# Design review: a minibinder against a SUKH superfamily protein

The starting design was a 78-residue minibinder that sat against its target, a SUKH superfamily protein, through two helices and a strand.

Target sequence: MRYYEFGHDGGGNPICFDANDNCKIVWLDHEESFRSVWVNDHITEFAACLAALQDAFDGFEAAVGDTDALWDEGFEPERYEQLTAAFARIDEKTLTQGFWPYILDDFRPR

Starting binder: MSEEAKFVLKIGKDMVNEMKETGVDVDDPEVAEKLYKKYVKEYKKENPSADDIEKIVEILFKFALFYFKLGVREIDLD

Here is the predicted structure of the unmutated complex.
Amino acid sequence: MRYYEFGHDGGGNPICFDANDNCKIVWLDHEESFRSVWVNDHITEFAACLAALQDAFDGFEAAVGDTDALWDEGFEPERYEQLTAAFARIDEKTLTQGFWPYILDDFRPR
Amino acid sequence: MSEEAKFVLKIGKDMVNEMKETGVDVDDPEVAEKLYKKYVKEYKKENPSADDIEKIVEILFKFALFYFKLGVREIDLD
């Protein structure tokens, strides 16, 4: 077995350890025959990225009181900058490669 | 497979199995927190050097359950 799922993105796309590549974290696109997309080099960095995203989400909810605006407007510019800075401190590759740029773009200020 | 991966997968599997057996709502954050704390405690009894891994699991299951849904399975594309 190569891929060991430990989560998914809510859209049927597994998030896995890649046992053939030092248990790097990958996302498998079920609409593209489970094509593997790099997420993080280690579970520690994945957890840190998730925590940073959760902190941004919690801060937005506390400031705005309704998370539905997040899907329409994205984060405030200052909050988005803080989030991307946190990702860069964890691993700067996450801002330009693989899975995370796709996710972060959904929350870009509009 | 790394020890961190084995720990995460075992905890996740135990949580999913209990949720299925008891019929509890997998989206209930109080249930999820109770479950991961239970299984982390049980795993630490068998793996006393797992302190760093415990921190990772706590982040994953406390925070990730609100953004990414818990799942555990093997995927074979060969």

Nothing was measured in a laboratory: every structure and outcome here was computed.

The binder's first helix lay on target Y4, F6, F17, C23 and I43, and its third followed the target helix from I43 to F57. Binder F68, in the next loop, rested on target L50. The binder's strand then ran antiparallel to the target's first strand, hydrogen bonding to the backbone of target Y3, E5, G7 and H8. Each mutant was built on, and compared with, the best design so far, called the template.

## L70N+V72H

Both mutations fell in the binder's strand, where L70 grazed target F6 and H8, and V72 grazed target E5. The predicted verdict was a severely impaired binder. No reliable pose emerged. These hydrophobic side chains may have supported the binder's own fold, a job polar replacements would do poorly.

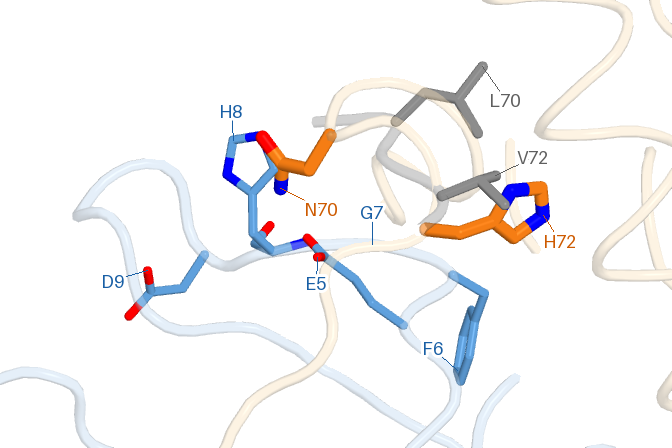
L70N+V72H overlaid on the template's pose near target E5 to D9, with old side chains gray, new ones orange and target residues blue. Dashes in these pictures mark polar contacts in a single prediction; the description keeps to bonds found in a majority of the models.

## Y67L+K69G

Binder Y67, in the third helix, touched target F57, while strand residue K69 lay against target H8 and bonded to its backbone. Were the binder to take on Y67L+K69G, the expected result would be weaker binding. Both positions kept only glancing contacts, and either loss could have been responsible.

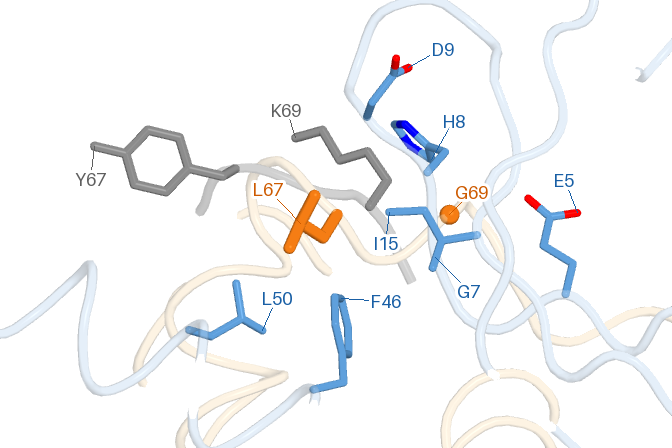
Y67L+K69G near target G7, H8, F46 and L50, with the template overlaid on the new pose.

## M1V+G71T

The binder's terminal M1 touched target Y4 and C23, and G71 paired with the backbone of target G7. This mutant was predicted to bind far worse. It could not be placed reliably. Branched threonine may have crowded the paired strands, although M1V could also have contributed.

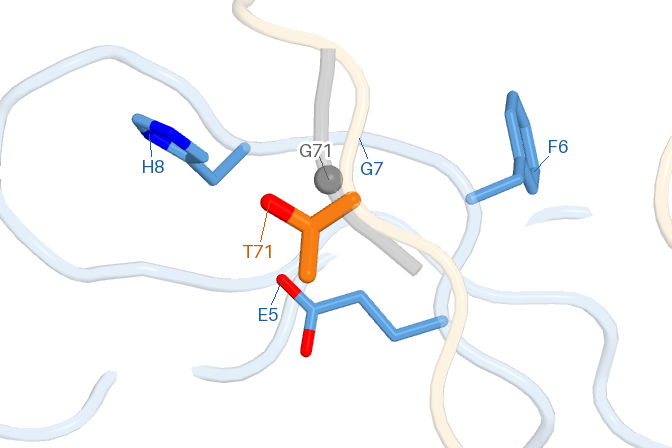
G71T beside target E5, F6, G7 and H8.

## G71S

Binder G71, backbone partner of target G7, became serine. With G71S in place, the binder plausibly bound better, as modelled, and became the template. S71 kept the pairing and added hydrogen bonds to target E5 and the G7 backbone, while binder L77 paired with target M1. The small hydroxyl probably helped fasten the strands together.

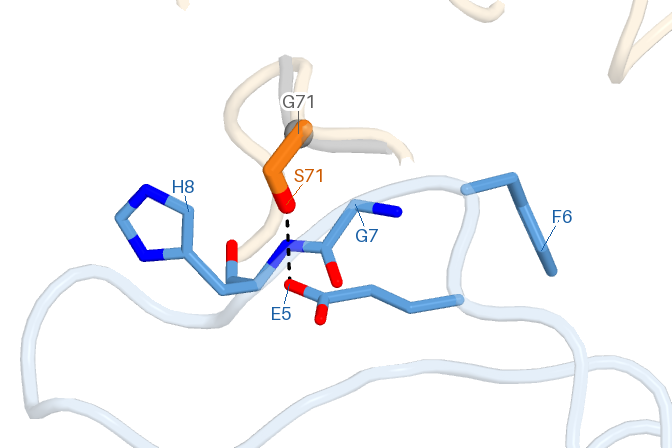
G71S beside target E5, F6, G7 and H8.

## K69L+L70F

On the binder's strand, K69 touched target H8 and G10, and L70 skimmed target F6 to H8. The computed verdict was a greatly impaired binder. L69 still held target H8 but no longer G10, and F70 made little contact. Phenylalanine's bulk or the loss of lysine may have unsettled the strand's beginning.

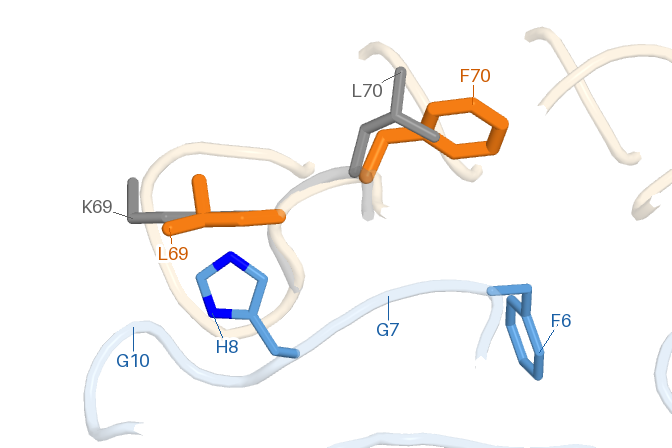
K69L+L70F with target F6, G7, H8 and G10.

## F66E+D76V

Binder F66, in the third helix, rested on target W71, and strand residue D76 brushed target M1 and R2. Taking on F66E+D76V left predicted binding about the same, and the template stayed. E66 only grazed target Q54, while V76 settled against target R2. Gains and losses may have cancelled.

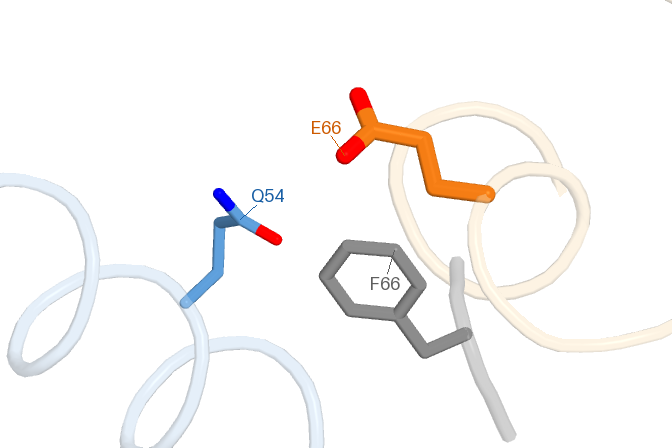
F66E near target Q54, with the template overlaid on the new pose.

## S2N

Binder S2, in the opening loop, made faint contact with target C23. The S2N mutant was expected to bind about equally and was not kept. N2 merely brushed target N22 and C23, as might be expected at the interface's edge.

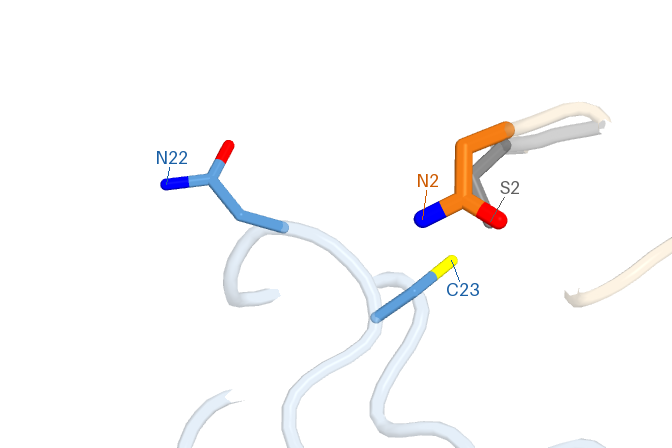
S2N beside target N22 and C23.

## K69G

This mutation removed the binder side chain lying against target H8 and G10. With K69G in place, modelled binding was worse. The backbone bond to target H8 survived, but the packing did not, suggesting that lysine's long side chain mattered. Glycine may also have loosened the strand.

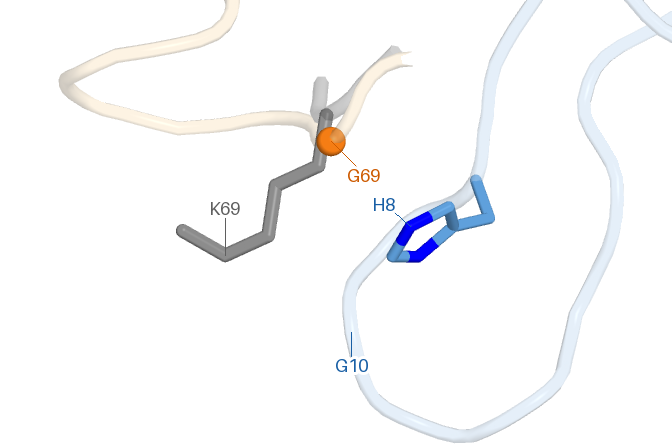
K69G with target H8 and G10.

## I75R

Binder I75 paired with the backbone of target Y3 and nestled against target P14 and F34. The predicted verdict on I75R was an impaired binder. Arginine gained a salt bridge to target E5 but left F34, and binder L77 lost its bond to target M1. The charge pair apparently could not replace a hydrophobic fit.

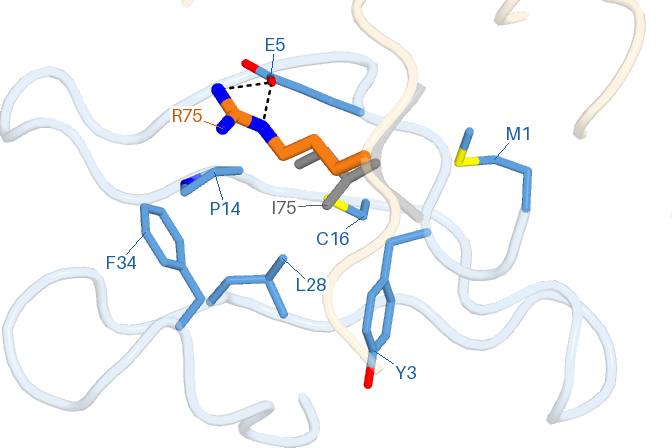
I75R among target Y3, E5, P14, L28 and F34.

## F66Y+R73F

Binder F66 touched target W71, while R73 held target E5 through both backbone pairing and a salt bridge. Were the binder to adopt F66Y+R73F, a large loss of binding would be expected. The pose shifted, bringing F73 to target L50 and leaving Y66 without a steady partner. Losing the hold on E5 may have released the strand, though neither mutation was tested alone.

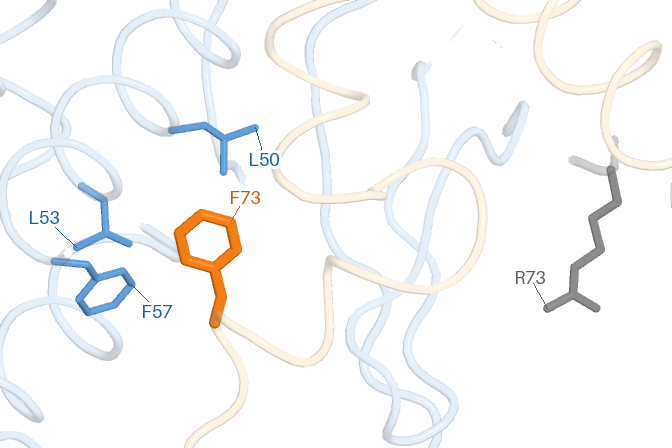
R73F near target L50, L53 and F57, with the template overlaid on the new pose.

## A5M+F68D

Binder A5, in the first helix, fitted against target F17 and C23, and loop residue F68 sat among target F6, G7, F46 and L50. This mutant was computed to bind far worse. No dependable pose remained. Methionine may have overfilled a tight space, and burying aspartate in a hydrophobic pocket would probably be costly.

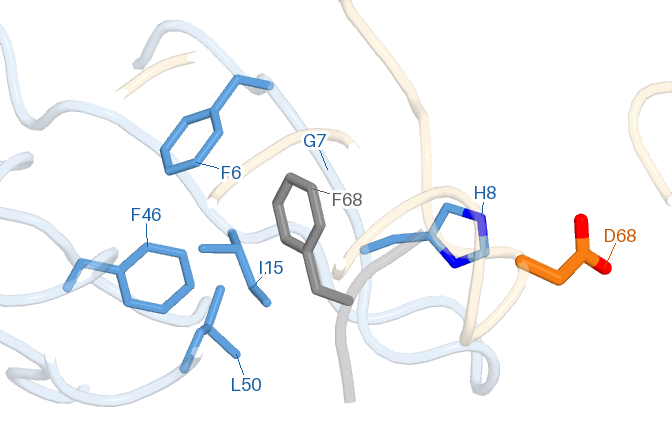
F68D overlaid on the template's pose among target F6, I15, F46 and L50.

## E74Q

Binder E74, on the strand, leaned on target Y4. With E74Q in place, the binder was predicted to bind worse. Q74 kept that contact and added target M1, so the contacts did not explain the decline. Lost attraction to nearby target R2 was one possibility.

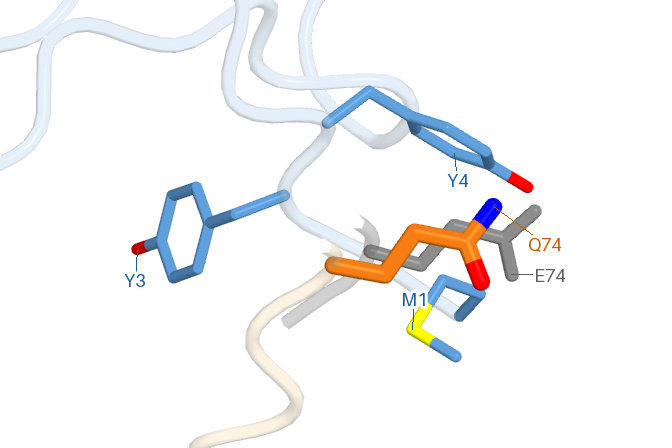
E74Q with target M1, Y3 and Y4.

## F66L+R73Y

These mutations replaced binder F66, which met target W71, and R73, the salt-bridge partner of target E5. The modelled verdict was an impaired binder. L66 touched target F57, and Y73 stayed paired with E5 without the salt bridge. The missing charge was a likely cause, but F66L could have shared in it.

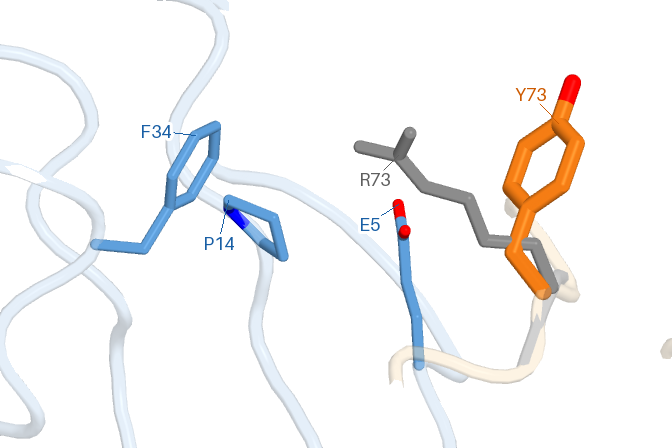
R73Y with target E5, P14 and F34.

## F66K+D76V

Binder F66 lay on target W71, and D76 lightly touched target M1 and R2. Taking on F66K+D76V improved predicted binding, and this mutant became the template. K66 lay against target Q54 and V76 against target R2, while binder F63 and Y67 gained contact with target L50, although some contacts earlier in that helix were lost.

Since F66E+D76V had been neutral, lysine appeared to suit position 66 better than glutamate, perhaps by reaching farther along Q54. The contribution of D76V was never isolated.

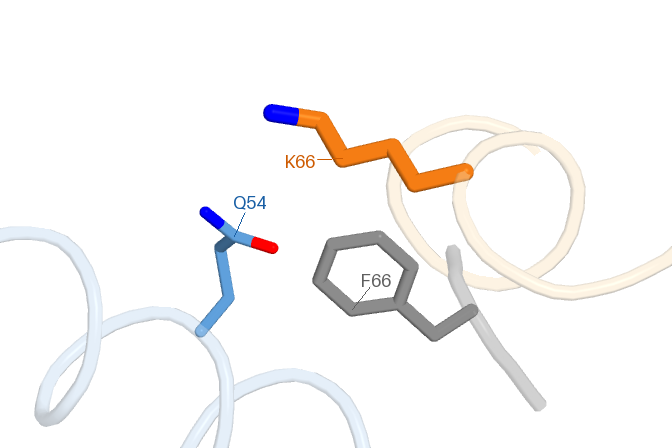
F66K near target Q54, with the previous template overlaid on the new pose.

## M1L

Binder M1 rested on target Y4 and C23. The M1L mutant probably bound worse, according to the prediction. Leucine touched the same residues, so the contacts offered no explanation.

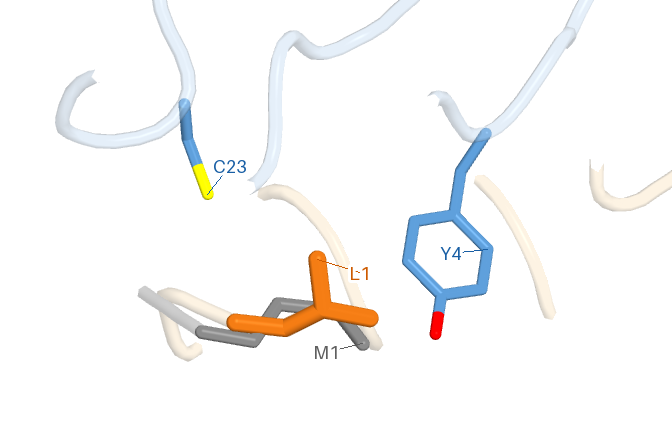
M1L beside target Y4 and C23.

## Y67L

Binder Y67 now covered target L50 and F57 and hydrogen bonded to target Q54. With Y67L in place, computed binding was weaker. Leucine lost those interactions and only skimmed target D9 and L53. The site seemed to reward tyrosine's combination of ring and hydroxyl.

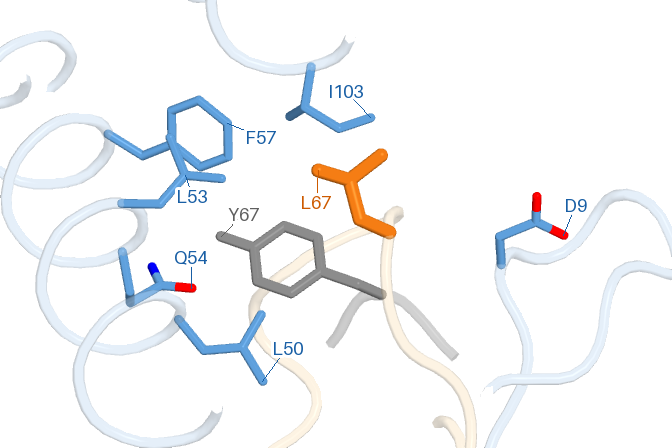
Y67L among target D9, L50, L53, Q54 and F57.

## S2N+G12M

Binder S2 grazed target C23, and G12, in the first helix, had no lasting target contact. The predicted verdict was a severely impaired binder. M12 found no target partner either, while binder E4 lost target I43 and binder V8 lost target F6. S2N had been neutral on the earlier template, which pointed to G12M, perhaps through crowding within the binder.

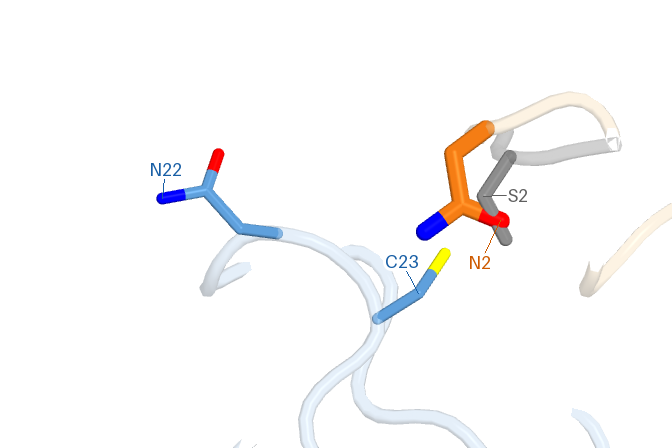
S2N beside target N22 and C23.

## D78N

The binder's last residue, D78, had no consistent contact with the target. Were it to become asparagine, weaker binding would be expected. N78 made no steady contact either, leaving the result unexplained.

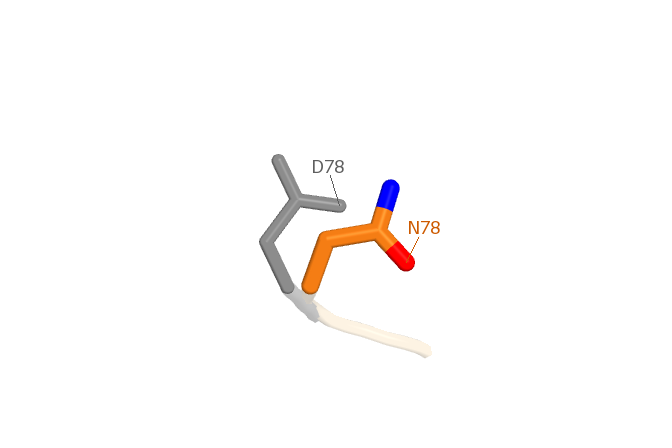
D78N, with no target residue close enough to be drawn.

## The final design and the target's preferences

The best design was G71S+F66K+D76V. It was predicted to bind far better than the starting design, with a confidently modelled interface.

Final binder: MSEEAKFVLKIGKDMVNEMKETGVDVDDPEVAEKLYKKYVKEYKKENPSADDIEKIVEILFKFALKYFKLSVREIVLD

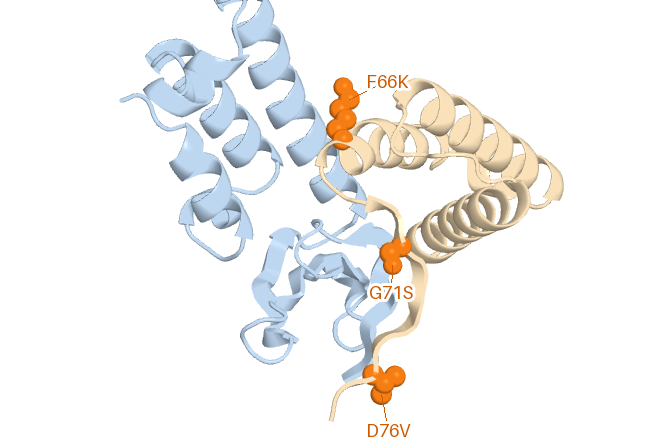
The final complex, with the target pale blue, the binder pale orange and the side chains of G71S+F66K+D76V as orange spheres.

The predictions favored a binder strand paired along target M1 to H8. On that strand they preferred lysine at 69 against target H8, a small hydroxyl at 71 and arginine at 73 for target E5, an acid at 74 near target R2, and a hydrophobic residue at 75 over target P14.

Against the target's helix, the favored binder carried lysine at 66 beside Q54, tyrosine at 67 across L50, Q54 and F57, and phenylalanine at 68 next to F46. Lysine 66 was tested only alongside valine 76. Binder V8, L9, I56, I59, L60, F63 and L77 supplied hydrophobic contacts but were never varied. At the binder's ends, M1 and D78 were preferred for unclear reasons.

The predictions argued against stripping the side chain from binder position 69, putting arginine at 75, neutralizing 74 or removing the ring at 67. Paired mutations gave less certain warnings against polar residues at binder positions 70 and 72, branching at 71, aromatics at 73, an acid at 68, and added bulk at 5, 12 or 70.